Mutations in a nanobody designed against Ruminococcus HPr

The target is the PTS HPr component (phosphorylation site) from Ruminococcus.

Target sequence: MFSVPVSIKDKKEMIDMFETLAHFPDTVMMLRNGDNTVDAHSLMGFFTIDEKMPIELLLESEPDDNLKQAISKFAFVNA

Starting nanobody, numbered sequentially along the chain: EVQLVESGGGLVQAGGSLRLSCVASGITDGLEFMAWYRQPPGNERDWVATILRRHTAYADSVKGRFTVSRDNAKNTLYLQMNSLEPEDTATYYCWDYLEEIWGQGTLVTVSS

Here is the predicted structure of the unmutated complex.
């Protein structure tokens, strides 16, 4: 299991993140936001995220190159 | 200044239909992430439906009966309500996620 910190500046970036992750519907991804963990593909779960608290993207395994590239604008992987 | 104004509420018989409108003024970023809530008399405000760009989600109690949609040219969010039941009686509010603002509400009364 991999945990990747997410860097989001505002609610607009939150919306862009949801749309980006929606391009990978077969990839199991969770968002952890404090004590709240939700399915990254769930619009209802996304609605419960507080962008003012730390957000982590949880993956079953190390992301492949396509996923790394897609999430690079809001998530730091391999540095 | 961004404002949301709901309209289209009224008195309707059970089994009837209404379409609610939420007109946004002062919009700077479009109606990307919007929601409908309702507050039954004497109760808390309950979530009804959400639209995020092309994605939609509905409360189980309204699935198959209510449809949320958007007309960006008119800066308007719609809620089509079909097969109305007395328990749908409430003041309906629209909410904008980005601006974090509510409309004033529009009352829907469904009589048996």
């Amino acid at each position: 299991m991999f945990s990747v910190p997410v860097s989001i500046k505002d609610k607009k970036e939150m919306i862009d993140m949801f749309e980006t992750l929606a391009h990978f519907p077969d990839t199991v991804m969770m968002l952890r936001n404090g004590d709240n963990t939700v399915d990254a593909h769930s619009l209802m779960g996304f609605f419960t995220i507080d962008e003012k608290m730390p957000i982590e993207l949880l993956l079953e395994s190390e992301p492949d190159d396509n996923l790394k590239q897609a999430i690079s604008k809001f998530a730091f992987v391999n540095a | 200044e961004v404002q949301l104004v709901e309209s289209g509420g009224g008195l309707v018989q059970a089994g009837g239909s209404l379409r609610l409108s939420c007109v946004a003024s002062g919009i700077t970023d479009g109606l990307e992430f919007m929601a409908w809530y309702r507050q039954p008399p004497g109760n808390e405000r309950d979530w009804v439906a959400t639209i995020l760009r092309r994605h939609t989600a509905y409360a189980d109690s309204v699935k198959g009966r209510f449809t949320v949609s958007r007309d960006n040219a008119k800066n308007t969010l719609y809620l089509q309500m079909n097969s109305l039941e007395p328990e749908d009686t409430a003041t309906y509010y629209c909410w904008d996620y980005l601006e974090e603002i509510w409309g004033q509400g529009t009352l829907v009364t469904v009589s048996s």

All structures and binding effects described here are computed, not measured.

Round 1. The binder mutations are F33L in CDR1 and R53L in CDR2. F33 packs against target I15, L43, F46 and F47, while R53 touches target I15 and E19, pairs with D16 and lies near the like-charged K12. Binding holds steady, per the model, and the starting design remains the current lead. L33 keeps only target F46 and F47, and L53 only E19. Relief of charge repulsion may offset the lost contacts.

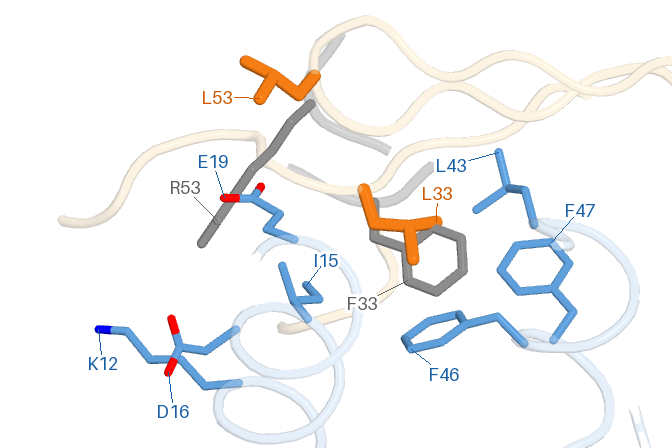
F33L and R53L near target I15, D16, E19, F46 and F47, with old side chains gray, new ones orange and target residues blue. Throughout, dashed lines are the polar contacts of just the one model drawn; the discussion ignores those that don't recur across predictions.

Round 2. R54K alters a salt-bridge partner of target E19, and Y97F a CDR3 residue resting on target K11 and I15. The model estimates essentially unchanged binding, so neither is kept. K54 makes no stable contact, while F97 packs on target K11, M14 and F47 and hydrogen-bonds to K11 through the backbone. These changes may balance.

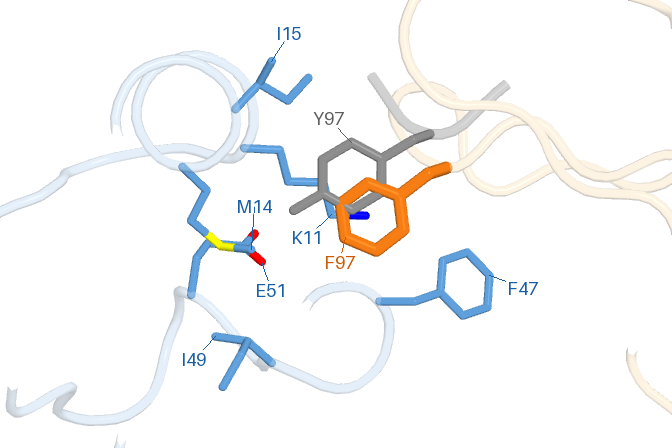
Y97F with target K11, M14, I15 and F47.

Round 3. H55Y replaces a histidine that touches target F18 and hydrogen-bonds to E19, and L98V shortens a side chain on target K11 and I15. Predicted binding improves, and this variant becomes the current lead. Y55 lies against target E19 and A22, while V98 barely reaches the target. The larger ring may cover the helix better, though the mutations are not tested separately.

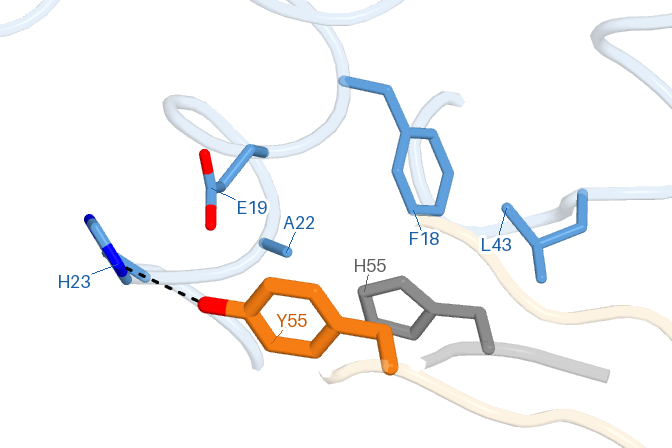
H55Y with target F18, E19 and A22.

Round 4. L52K affects a contact with target I15, F18 and L43, and Y97Q one with target K11, M14, I15 and F47. Their predicted effect is to weaken binding sharply, and both are dropped. The model cannot place the binder reliably. Burying a lysine among hydrophobic residues is a plausible cause.

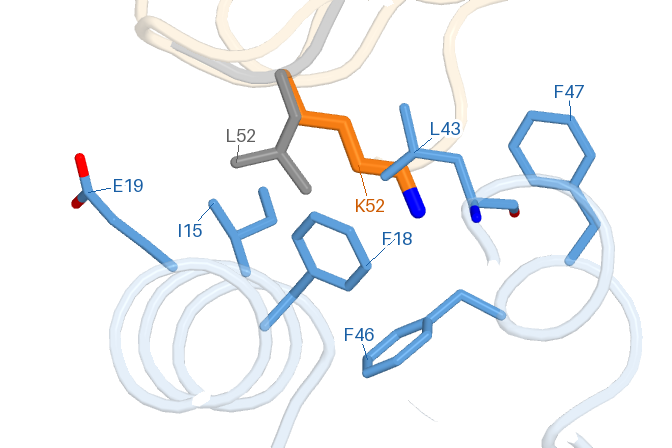
L52K, overlaid on the earlier design's pose, with target I15, F18 and L43.

Round 5. Y55I and Y97I replace the tyrosines lying on target E19 and A22 and on target K11, M14, I15 and F47, respectively. The variant is expected to grip far less firmly and is set aside. No dependable complex emerges. Branched isoleucines may be poor substitutes for these flat rings.

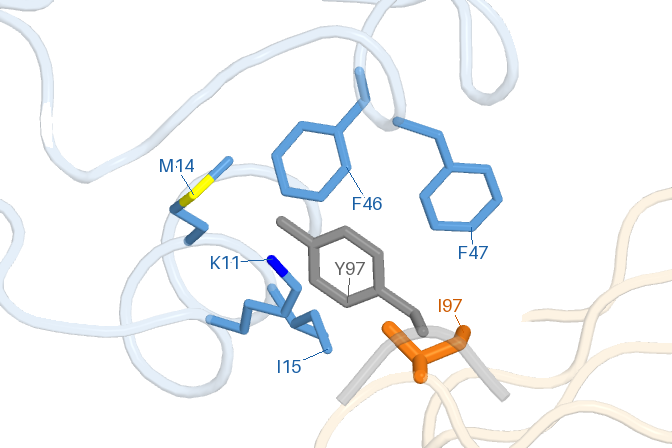
Y97I with target K11, M14, I15 and F47.

Round 6. F33S replaces the ring on target I15, L43, F46 and F47, and Y55P the ring on target E19 and A22. Binding drops steeply, per the model, leaving the lead unchanged. The binding mode becomes uncertain. Serine probably leaves the hydrophobic patch uncovered, and proline may distort CDR2.

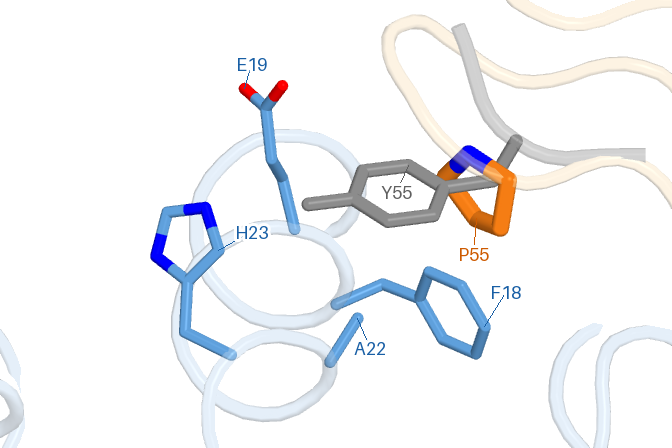
Y55P, overlaid on the earlier design's pose, with target E19 and A22.

Round 7. D29N and E100N neutralize salt-bridge partners of target K12 and K11, respectively, and Y97L replaces the ring beside target K11, M14, I15 and F47. The model estimates greatly diminished binding, and none is retained. It finds no convincing placement, possibly because the target's lysines lose their countercharges.

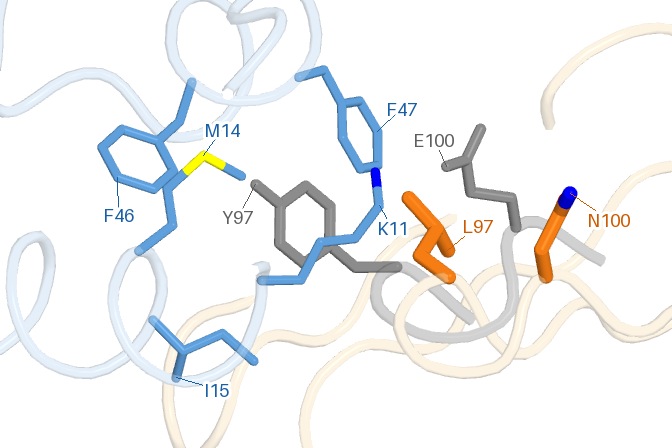
Y97L and E100N with target K11, M14, I15 and F47.

Round 8. L52I, R53Y and R54T all fall in CDR2. L52 packs on target I15, F18 and L43, R53 touches I15 and pairs with D16 and E19, and R54 also pairs with E19. Predicted binding is severely weakened, and the variant is discarded. No reliable complex forms, perhaps because both positive charges facing the acidic patch are gone.

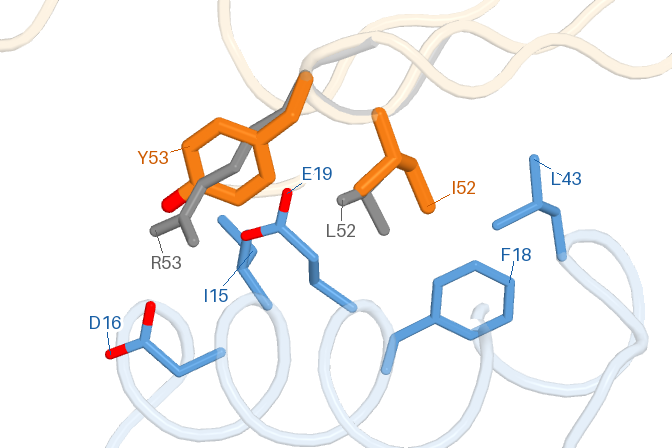
R53Y and L52I, overlaid on the earlier design's pose, with target I15, D16, F18 and E19.

Round 9. F33M replaces the ring on target I15, L43, F46 and F47, and R54K again alters a partner of target E19. The computed effect is to strengthen binding, and both enter the current lead. M33 retains target I15, F46 and F47, while K54 has no lasting contact. Flexible methionine may fit the patch more comfortably, although its contribution is not isolated.

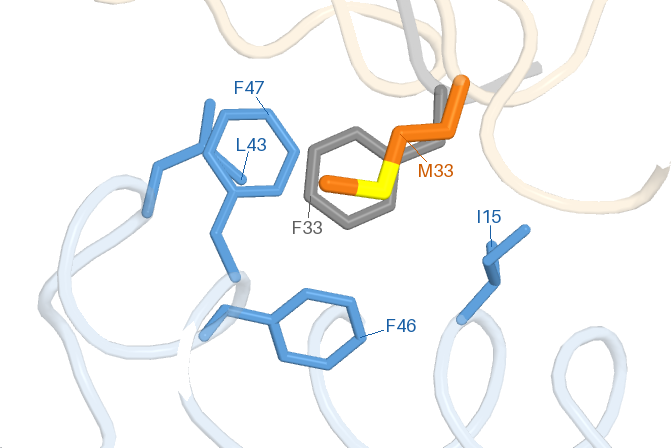
F33M with target I15, L43, F46 and F47.

Round 10. The mutations are E32L, W95F and E100Y. E32 grazes target I15, W95 packs on target F47, and E100 pairs with target K11 near the like-charged E51. The variant is predicted to hold far less firmly and is not kept. Its position on the target is unresolved. A smaller ring at 95 and the lost salt bridge could both contribute.

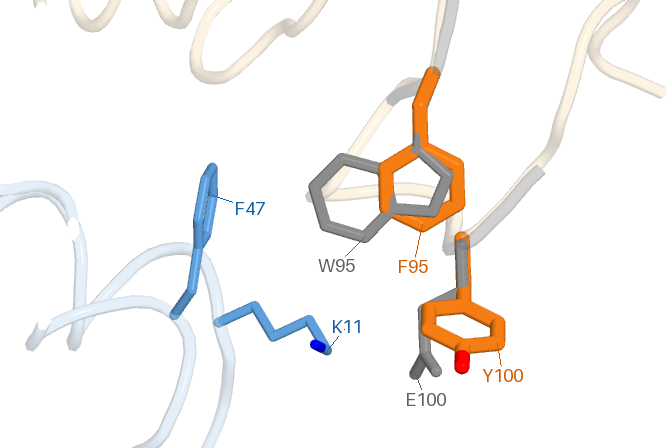
E100Y and W95F, overlaid on the earlier design's pose, with target K11 and F47.

Round 11. A57G removes a methyl group resting on target L43, and E100V removes an acid paired with target K11. Binding drops, per the model, so the lead stands. G57 hardly contacts target L43, and V100 touches K11 without a salt bridge. These losses apparently outweigh any relief of repulsion from target E51.

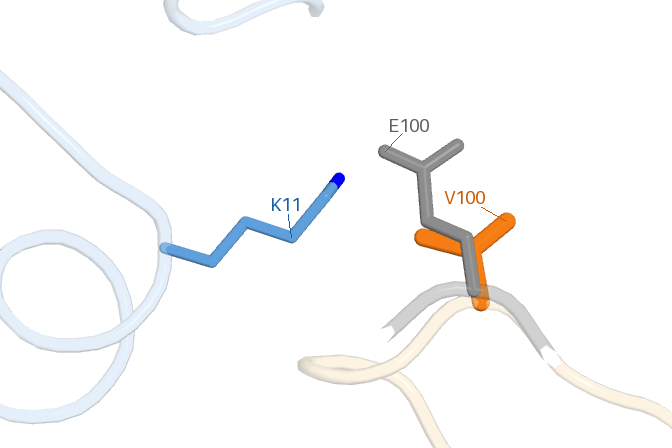
E100V with target K11.

Round 12. Y97Q and V98Q change CDR3 residues that touch target K11 and I15, and target K12, respectively. The model estimates much weaker binding, and both are dropped. No trustworthy arrangement is found. Neutral glutamines may sacrifice packing without supplying a countercharge for the lysines.

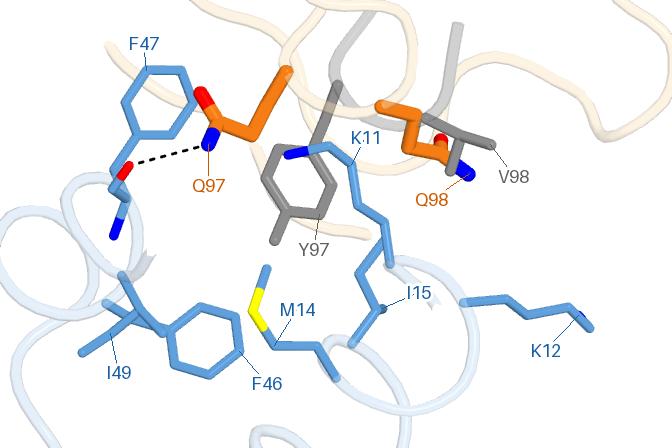
Y97Q and V98Q with target K11, K12 and I15.

Round 13. A35P changes a CDR1 residue that brushes target F47, and Y97K replaces the ring on target K11 and I15. Predicted binding is greatly weakened, and the lead is unchanged. The model settles on no clear complex. K97 would probably repel target K11, and proline may disturb the binder's strand.

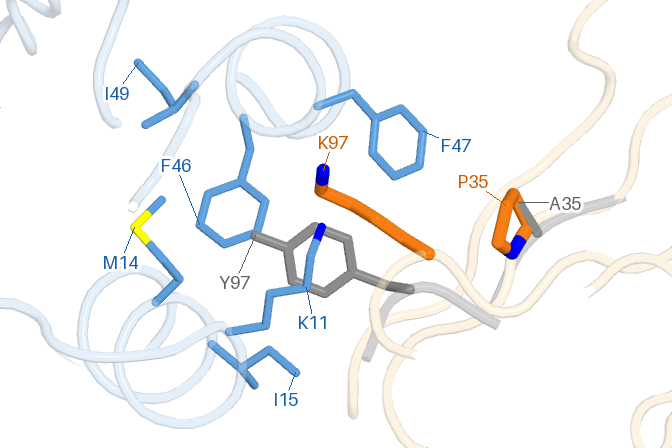
Y97K and A35P, overlaid on the earlier design's pose, with target K11, I15 and F47.

Round 14. G30D adds an acid at a position with no stable contact, while Y55H and V98L restore starting residues. Y55 covers target F18, E19 and A22, and V98 touches target K12. The predicted effect is to weaken binding, so none is kept. D30 pairs with target K12, H55 touches F18 and hydrogen-bonds to E19, and L98 packs on K11, K12 and I15. These gains do not explain the decline, though it agrees with round 3 in favoring Y55 with V98.

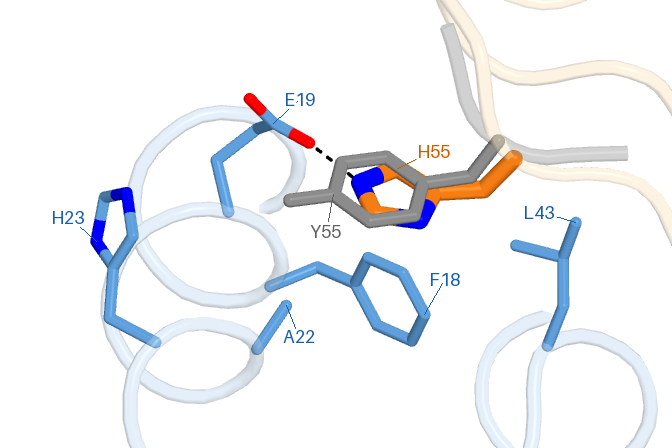
Y55H with target F18, E19 and A22.

Round 15. The mutations are T50A, L52I and Y97E. T50 touches target L43 and F47, L52 touches target I15, F18 and L43, and Y97 rests on target K11 and I15. The variant is expected to grip far more firmly and becomes the current lead. A50 keeps target F47, I52 adds F47 to its contacts, and E97 packs on F47 and forms a salt bridge with K11. Binder M33 also reaches target M14. Closer hydrophobic fit and the new charge pair may both contribute.

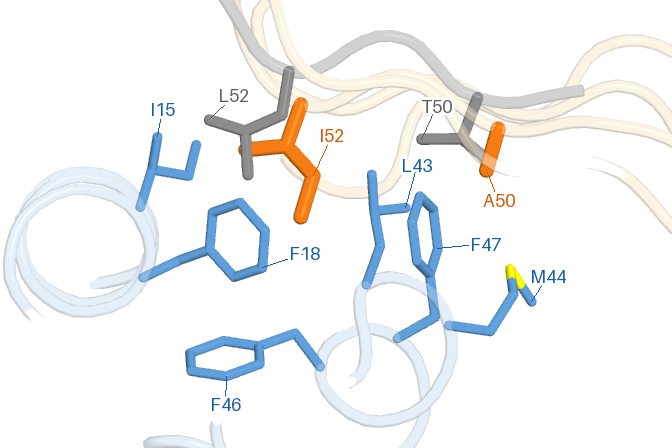
L52I and T50A with target I15, F18, L43 and F47.

Round 16. A50T and I52L restore starting residues at two contacts with target F47, and E97A removes a partner of target K11. Binding falls steeply, per the model, and the lead stands. T50 regains target L43, L52 exchanges F47 for F46, and A97 scarcely reaches K11 or F47. The result supports the previous round's mutations as a group without separating them.

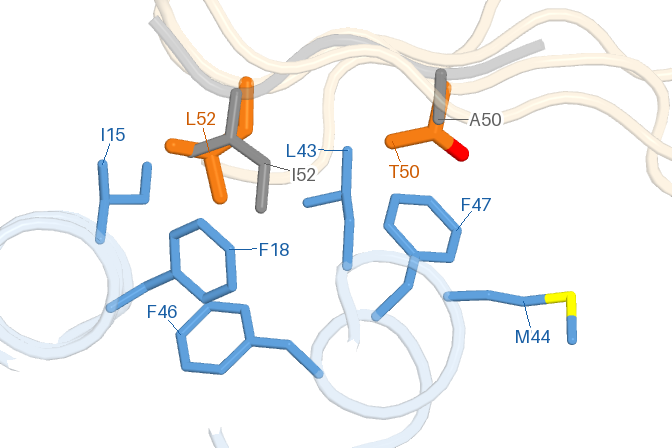
I52L and A50T with target L43, F46 and F47.

Round 17. E32D and K54L alter residues that graze target I15 and E19, respectively, while E97I replaces the acid touching target K11 and F47. The model estimates a large loss of binding, and none is retained. The complex is poorly defined. Losing the salt bridge at 97 is a likely factor, since the other positions make little contact.

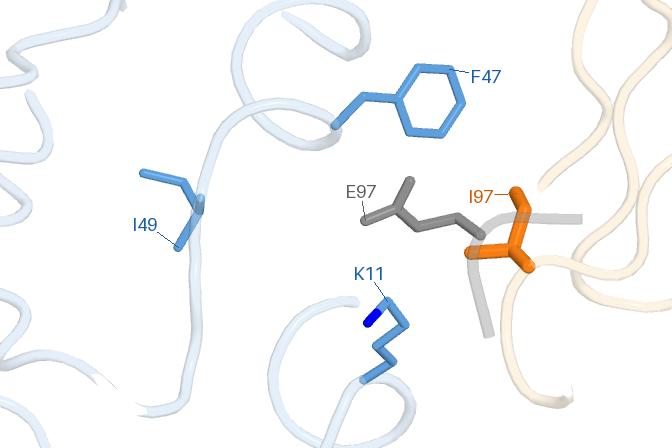
E97I with target K11 and F47.

Round 18. E32I changes the residue grazing target I15, and R53V replaces an arginine that touches I15 and pairs with target D16 and E19. Predicted binding is weakened, so both are dropped. I32 packs on target I15 and V53 on E19, while binder Y55 loses E19. The added packing seems not to repay the lost salt bridges, although round 1 tolerated leucine at 53 in another background.

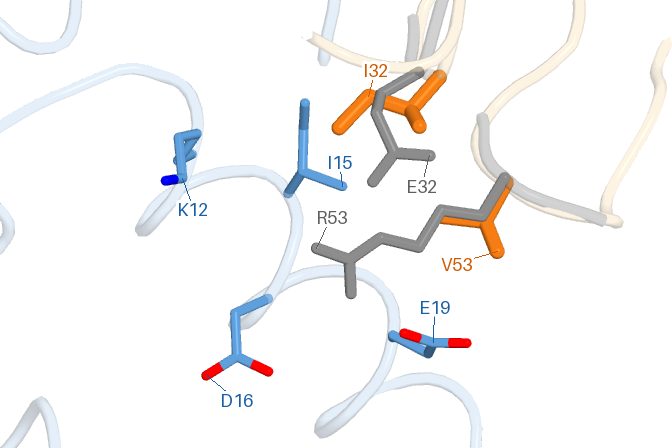
R53V and E32I with target I15, D16 and E19.

Round 19. I52V shortens the side chain on target I15, F18, L43 and F47, and T56G alters a residue with only a glancing contact to target L43. The computed effect is to weaken binding, and neither is kept. V52 loses target I15, and binder E97 no longer packs on target K11. Valine may underfill the site, and glycine may loosen the loop.

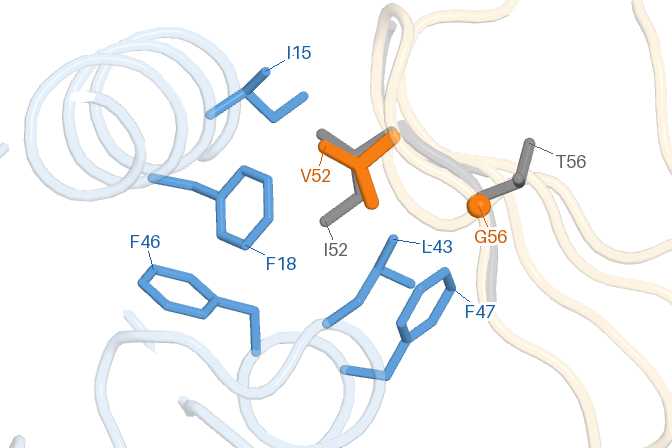
I52V and T56G with target I15, F18, L43 and F47.

The best design is the round 15 variant, which carries F33M, T50A, L52I, R54K, H55Y, Y97E and L98V. It is predicted to bind far better than the starting design, with a confidently modelled interface.

Final sequence: EVQLVESGGGLVQAGGSLRLSCVASGITDGLEMMAWYRQPPGNERDWVAAIIRKYTAYADSVKGRFTVSRDNAKNTLYLQMNSLEPEDTATYYCWDEVEEIWGQGTLVTVSS

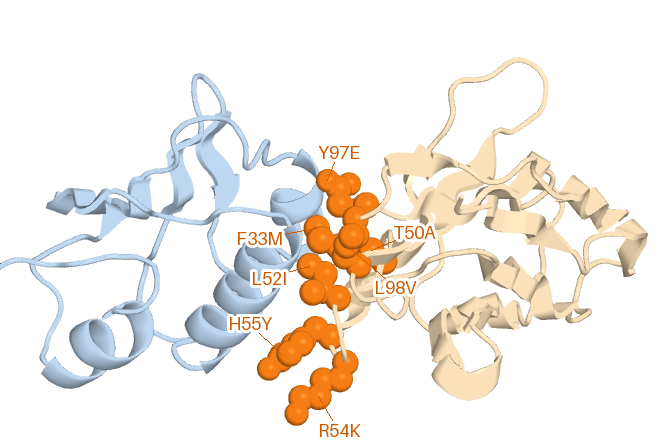
The final complex, with the target pale blue, the binder pale orange and side chains that differ from the start as orange spheres.

The predictions favor a hydrophobic center flanked by complementary charges. Binder M33, I52 and W95, supported by the small A35, A50 and A57, cover the helical patch formed by target M14, I15, F18, L43, F46 and F47, while framework W47 rests on target M44. At one edge, the model favors an arginine at binder position 53 facing target D16 and E19, and a tyrosine at 55 across target F18, E19 and A22. At the other, it favors glutamates at 97 and 100 facing target K11. Position 97 also accommodates an aromatic ring, but every variant with glutamine, lysine, alanine, leucine or isoleucine there fares much worse.

The predictions argue against polar or charged side chains at 33 and 52, shrinking 52 or 57, proline at 35 or 55, and removing the charges that face target K11, D16 and E19. Because mutations are always made in combination, these preferences for individual positions remain inferences.